The chemical problem on this face of the transcription regulator PadR N-terminal domain-containing protein is its mix of positive charge and aromatic surface. Arginines and lysines sit among tyrosines, so a binder has to cover the rings while compensating any charges it shields from water.

Target sequence: MAKDISKEMIRGATDGIVLNILAQGDSYGYLMVQQVAQLSEGQYQLNEATLYTIFRRLTKNGWVESYYGDESQGGRRKYYRITASGTQQLADFRQEWRFAKDIITKLVTGELSHDQWNNY

The starting binder is a 125-residue nanobody: QVQLQESGGGLVQAGGSLRLSCAASGRTDSILDVGWFRQAPGKEREFVATIIWNNGNTYYTDSVKGRFTISRDNAKNTVYLQMNSLKPDDTAVYYCAAEGEDQPPTIRGGIFGYWGQGTQVTVSS

Here is the predicted structure of the unmutated complex.
Amino acid sequence: MAKDISKEMIRGATDGIVLNILAQGDSYGYLMVQQVAQLSEGQYQLNEATLYTIFRRLTKNGWVESYYGDESQGGRRKYYRITASGTQQLADFRQEWRFAKDIITKLVTGELSHDQWNNY
Amino acid sequence: QVQLQESGGGLVQAGGSLRLSCAASGRTDSILDVGWFRQAPGKEREFVATIIWNNGNTYYTDSVKGRFTISRDNAKNTVYLQMNSLKPDDTAVYYCAAEGEDQPPTIRGGIFGYWGQGTQVTVSS
């Protein structure tokens, strides 16, 4: 059985994960549960409740919009797609992530220069 | 939280018109969608119409297309359902409902977490 990444470790990235998946194509809650599990090779799973919290936040911020499919009333499914503003937000997140991961790596692994530690 | 209050129901002859209003209050900045549902006695509650808050797109059940129009007042937190060419089969309690950004996360998207008390519409033959 594969181990899941801890929720605490990934918490700051979930908006970026959802926006990235939507940048590849429109989705909905049940499908995105499967997409996250597949892309993480079973090492991270988002449940549907968490996804709807994220979808609602991203929609409120204008980064995602929703629409209903053409199914009849009882079977209607709400779909989500990334907006132009959401695409910009994803680009900003990717740049910030690259910067942040380098800094976090140095702080967590102790790869600071000797000058920093020896300067009282 | 969002509170919803319907008004405008009543008795009308077949072929007539009514306009229902739904006034939203409370955390109205959290509203994502607003819709109308109806329930006739002894039947399950059914979807009538929905408006998406941020882009104004509308959706209708087939039996009301061309007769009912959902709209919102851009200056107010009020949603309307204009019902024209009413039929006896339209008789029901009509409910306003909303999906809010702050509703419980166990309620999936497209399921509305906030509901009004309902207003009776009766269409006589």

Numbering runs sequentially along each chain, not by an antibody scheme. Every structure and binding effect here is computed, and none is measured. Each mutant is built on the best design so far, the incumbent.

## Mutant 1: Glu99Pro

The binder's Glu99, in CDR3, forms salt bridges with target Arg56 and Lys78. Against the incumbent, Glu99Pro likely loses heavily on binding. No reliable pose emerges. Proline removes the charge and restricts the backbone, and either could be responsible.

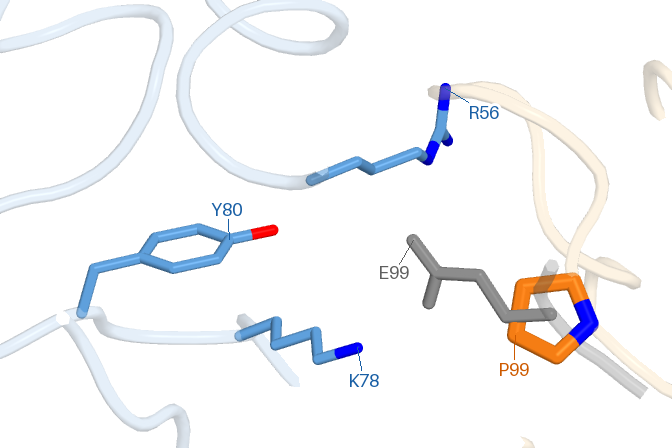
Glu99Pro overlaid on the earlier pose, with the old side chain gray, the new one orange, and target Arg56, Lys78 and Tyr80 blue. Throughout, dashed lines are the polar contacts of just the one model drawn; the text goes by what most predictions agree on, which may be fewer bonds.

## Mutant 2: Asp29Ser

Asp29 in CDR1 hydrogen-bonds through its backbone to target Lys60. Should Asp29Ser be adopted, the target is expected to be held more weakly. Serine makes no lasting contact, and the binder shifts. The acid may help draw this loop toward the basic helix.

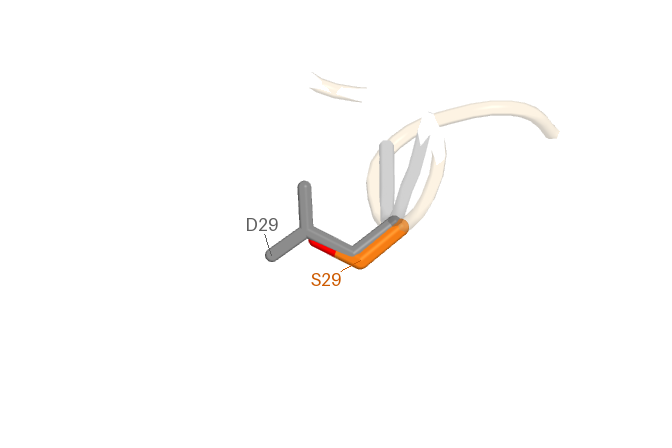
Asp29Ser, with the old binder overlaid on the new pose.

## Mutant 3: Gly100Ala/Arg108Asp

In CDR3, Gly100 grazes target Arg56, while Arg108 has no stable partner on the target. According to the structural model, Gly100Ala/Arg108Asp increases binding, and this mutant becomes the incumbent.

Neither new residue gains a contact. Instead, the framework engages target Arg76 through a backbone hydrogen bond from Tyr60 and a salt bridge from Asp62, although binder Lys65 also brings a like charge close. The charge reversal plausibly suits a basic site, and alanine may steady the loop, but their contributions cannot be separated.

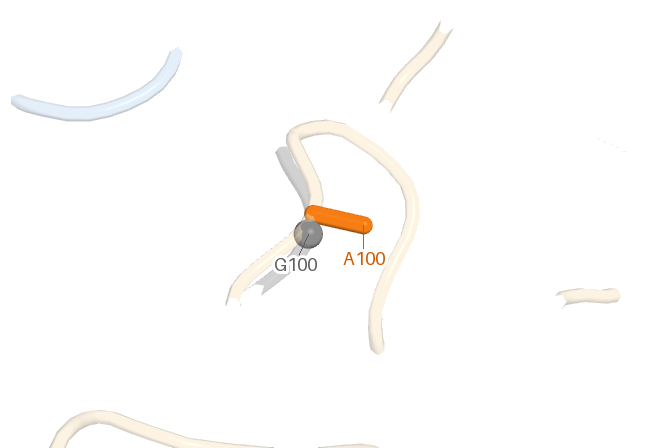
Gly100Ala in the binder's CDR3.

## Mutant 4: Thr50Leu/Ile111Thr

Thr50 in CDR2 rests against target Tyr68, and Ile111 in CDR3 against target Tyr52 and Lys78. With Thr50Leu/Ile111Thr, predicted binding deteriorates versus the incumbent.

Leu50 still meets Tyr68, but Thr111 gives up both partners and only brushes that ring. Binder Asp33 loses its hydrogen bond to Tyr68, Ile52 its packing there, and Tyr60 its bond to target Arg76. Extra bulk at 50, reduced hydrophobic surface at 111, or both may be the cause.

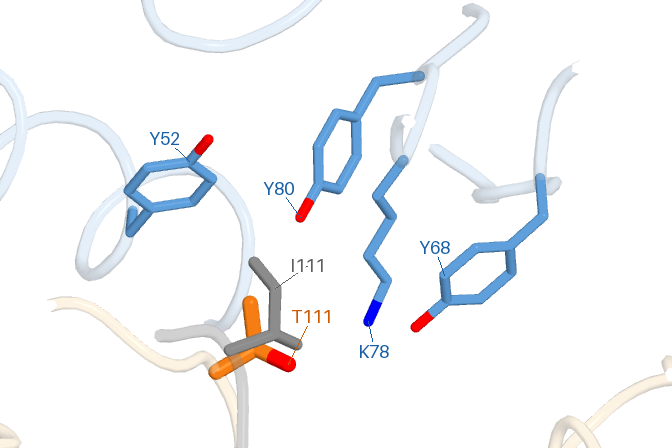
Ile111Thr with target Tyr52, Tyr68, Lys78 and Tyr80.

## Mutant 5: Gln103Glu

Gln103 in CDR3 lies against target Arg56. Compared with the incumbent, Gln103Glu likely loses on binding. Glutamate keeps the packing and adds a salt bridge to Arg56, so the contacts do not explain the loss. Perhaps another acid near binder Glu99 and Glu101 costs more in repulsion and desolvation than it returns.

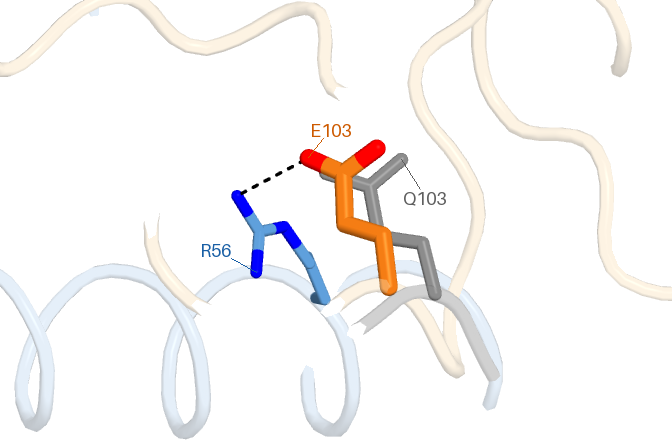
Gln103Glu beside target Arg56.

## Mutant 6: Asp29Asn/Tyr59Arg

The backbone of binder Asp29 bonds to target Lys60, and Tyr59 in CDR2 covers target Tyr67 and Tyr68. Adopting Asp29Asn/Tyr59Arg is predicted to leave the target held far more weakly.

Asn29 only skims Lys60. Arg59 leaves Tyr67, keeps Tyr68, and gains a salt bridge to target Glu71 and a hydrogen bond to the backbone of target Gly69. Meanwhile, the framework's bonds to target Arg76 disappear. The new polar contacts apparently cannot repay those losses, and both mutations make the binder more positive against a basic site.

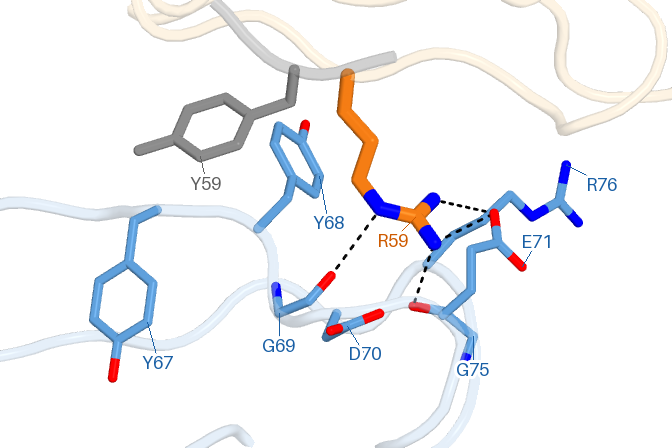
Tyr59Arg with target Tyr67, Tyr68, Gly69, Glu71 and Arg76.

## Mutant 7: Asp33Ile/Glu99Trp

Asp33 in CDR1 hydrogen-bonds to target Tyr68 and pairs with target Lys78, while binder Glu99 pairs with Arg56 and the same lysine. In the model, Asp33Ile/Glu99Trp sharply decreases binding. The binder cannot be placed with confidence. Replacing both acids with hydrophobic groups probably leaves Lys78 without a countercharge.

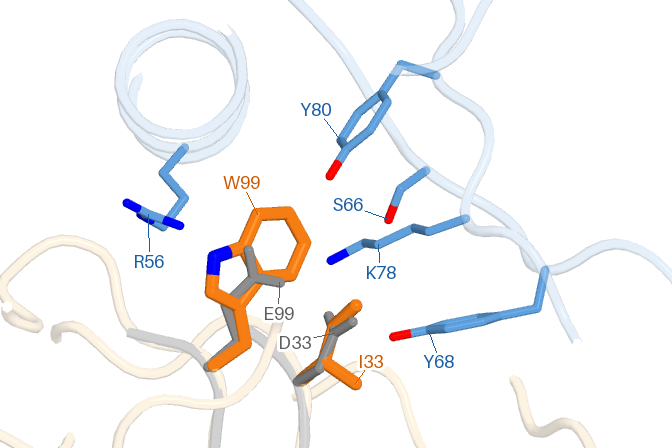
Asp33Ile/Glu99Trp overlaid on the earlier pose, with target Arg56, Tyr68 and Lys78.

## Mutant 8: Thr50Asp

Binder Thr50 is part of the surface surrounding target Tyr68. With Thr50Asp, computed binding falls far below the incumbent's. There is no trustworthy pose to inspect, but burying a carboxylate against an aromatic ring is likely costly, even on a positively charged face.

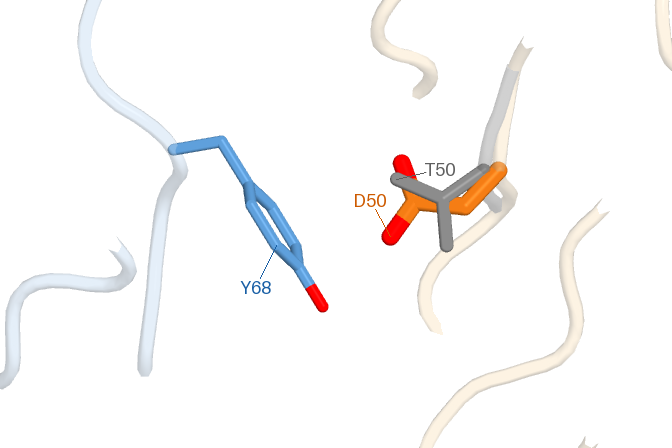
Thr50Asp overlaid on the earlier pose, beside target Tyr68.

## Mutant 9: Asp29Asn/Tyr59Phe

Binder Asp29 supplies the backbone bond to target Lys60, and Tyr59 sits against target Tyr67 and Tyr68. Against the incumbent, Asp29Asn/Tyr59Phe likely loses on binding. Both replacements preserve those contacts, though binder Asp62 loses its salt bridge to target Arg76. The missing charge or the missing hydroxyl could matter, and the contacts do not settle which.

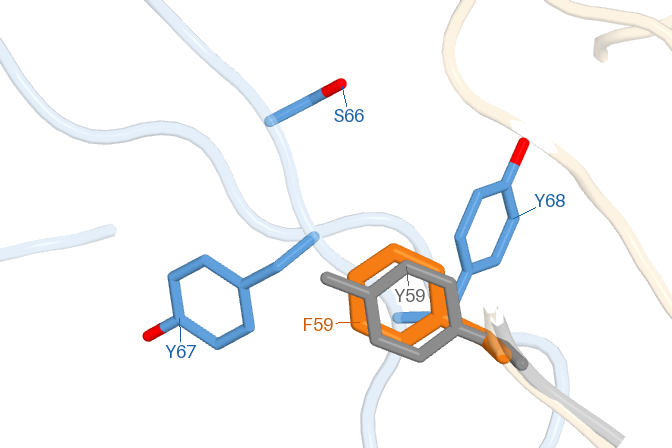
Tyr59Phe with target Ser66, Tyr67 and Tyr68.

## Mutant 10: Asp33Tyr/Tyr59Gly

Binder Asp33 links target Tyr68 and Lys78, while Tyr59 contacts target Tyr67 and Tyr68. Should Asp33Tyr/Tyr59Gly be adopted, a much weaker hold is expected. Modelling finds no convincing pose. Losing a salt bridge and an aromatic contact together, with possible crowding at 33, could undo the fit around Tyr68.

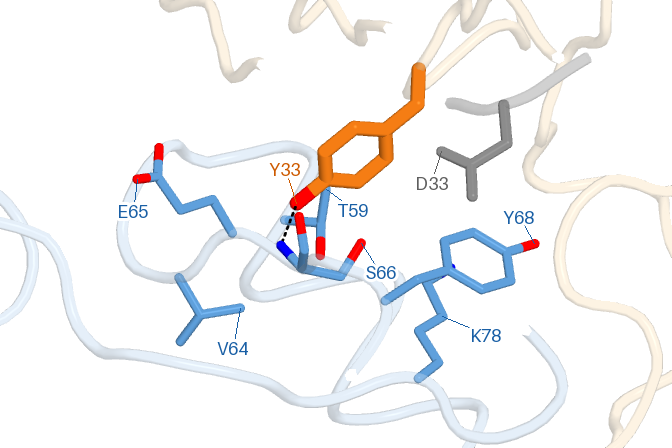
Asp33Tyr with target Thr59, Ser66, Tyr68 and Lys78.

## Mutant 11: Ser30Val

Ser30 in CDR1 makes only glancing contact with target Lys60. According to the model, Ser30Val decreases binding. Valine is just as peripheral. Elsewhere, binder Pro105 meets target Ala49 and binder Asp62 parts from target Arg76. These changes give no clear explanation, though a branched side chain might alter the loop's shape.

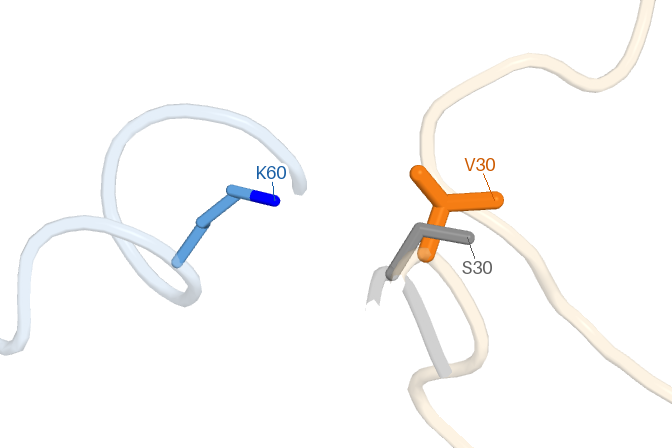
Ser30Val near target Lys60.

## Mutant 12: Leu32Phe/Ile111Tyr

Leu32 in CDR1 leans on target Arg56, and binder Ile111 on target Tyr52 and Lys78. With Leu32Phe/Ile111Tyr, predicted binding deteriorates greatly. No dependable pose remains. One or both aromatic rings may be too large for the space the aliphatic side chains occupy.

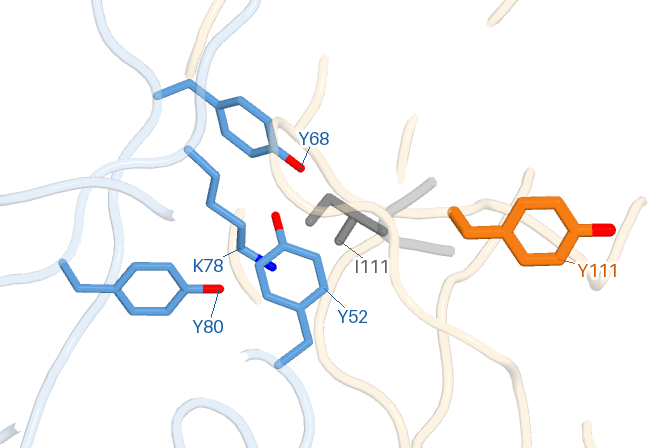
Ile111Tyr with target Tyr52, Tyr68, Lys78 and Tyr80.

## Mutant 13: Asp33Glu

Binder Asp33 has a hydrogen bond to target Tyr68 and a salt bridge to target Lys78. Against the incumbent, Asp33Glu likely wins on binding, and it is carried forward alongside Gly100Ala/Arg108Asp.

Glutamate keeps both interactions and also packs against Tyr68, while binder Leu32 regains a contact with target Thr59 that the starting design has. The extra methylene seems to improve the fit without sacrificing charge. Salt bridges from binder Asp62 to target Arg76 and from binder Glu99 to target Arg56 are lost, suggesting that neither is essential.

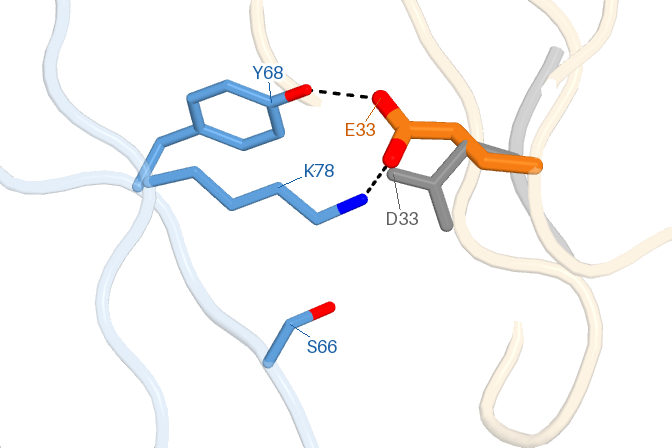
Asp33Glu with target Ser66, Tyr68 and Lys78.

## Mutant 14: Tyr59Phe/Glu101Ser

Binder Tyr59 covers target Tyr67 and Tyr68, and Glu101 in CDR3 lies along target Lys60. If Tyr59Phe/Glu101Ser is adopted, the predicted hold becomes far weaker.

The binder repositions, leaving Phe59 without a steady partner, Ser101 just brushing target Arg56, and Leu32 no longer touching Lys60. Removing an acid beside the basic helix may unsettle the pose, but the lost tyrosine hydroxyl cannot be ruled out.

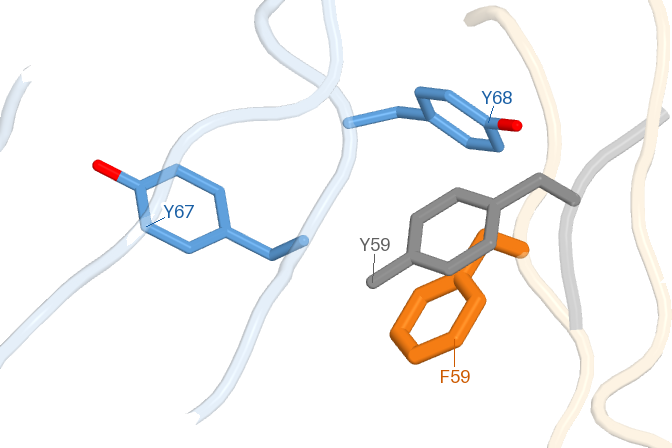
Tyr59Phe with target Tyr67 and Tyr68.

## Mutant 15: Leu32Trp/Tyr59Phe

Binder Leu32 now nestles among target Arg56, Thr59 and Lys60, while Tyr59 meets target Tyr67 and Tyr68. The model has Leu32Trp/Tyr59Phe decreasing binding steeply. It yields no confident placement. Tryptophan plausibly crowds the helix, although the accompanying mutation may share the blame.

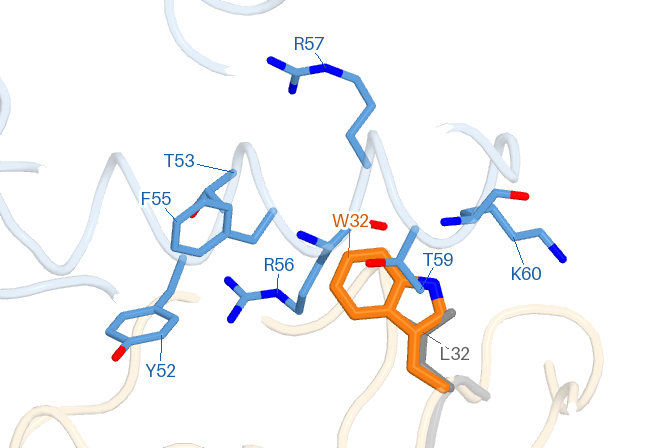
Leu32Trp overlaid on the earlier pose, with target residues including Arg56, Thr59 and Lys60.

## Mutant 16: Trp53Leu/Ile111Asp

Trp53 in CDR2 has no persistent target contact, whereas binder Ile111 rests on target Tyr52 and Lys78. With Trp53Leu/Ile111Asp, computed binding declines versus the incumbent.

Leu53 also stays out of contact, and Asp111 only grazes target Tyr52, Tyr68 and Lys78, forming no salt bridge. Lost hydrophobic packing is a reasonable inference, though an indirect effect from position 53 is possible.

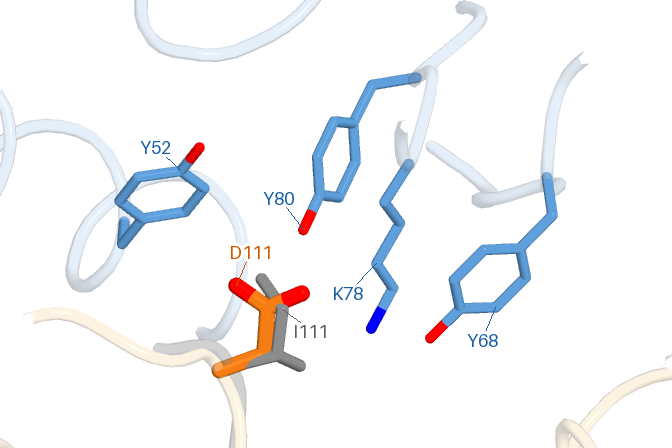
Ile111Asp with target Tyr52, Tyr68, Lys78 and Tyr80.

## What this target wants

The best design combines Asp33Glu/Gly100Ala/Arg108Asp. It is predicted to bind far better than the starting nanobody, with moderate confidence in the modelled interface.

Final sequence: QVQLQESGGGLVQAGGSLRLSCAASGRTDSILEVGWFRQAPGKEREFVATIIWNNGNTYYTDSVKGRFTISRDNAKNTVYLQMNSLKPDDTAVYYCAAEAEDQPPTIDGGIFGYWGQGTQVTVSS

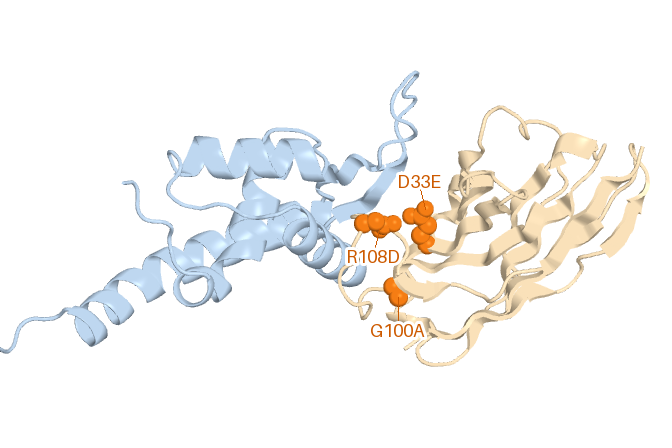
The final complex, with the target pale blue, the binder pale orange, and the Asp33Glu/Gly100Ala/Arg108Asp side chains as orange spheres.

The predictions favor acids at binder positions 33 and 99, both paired with target Lys78, and prefer glutamate to aspartate at 33. Around target Tyr68 they favor uncharged packing from binder Thr50, Ile52 and Tyr59, with the last also reaching target Tyr67. Medium-sized aliphatic side chains appear to suit binder position 32, against target Arg56, Thr59 and Lys60, and position 111, against target Tyr52 and Lys78. The evidence for binder positions 32, 59 and 111 comes from paired mutations, so those preferences are less certain.

Binder Asp29, Glu101 and neutral Gln103 line the basic helix, while framework Phe47 and the Tyr60 backbone hold target Arg76. Ala100 and Asp108 are favored as a pair despite making little direct contact.

The predictions argue against removing the interface acids, placing aromatic bulk at 32 or 111, or putting valine at 30. They also discourage adding acids indiscriminately: aspartate at 50 and glutamate at 103 each lower predicted binding, the latter despite forming a new salt bridge.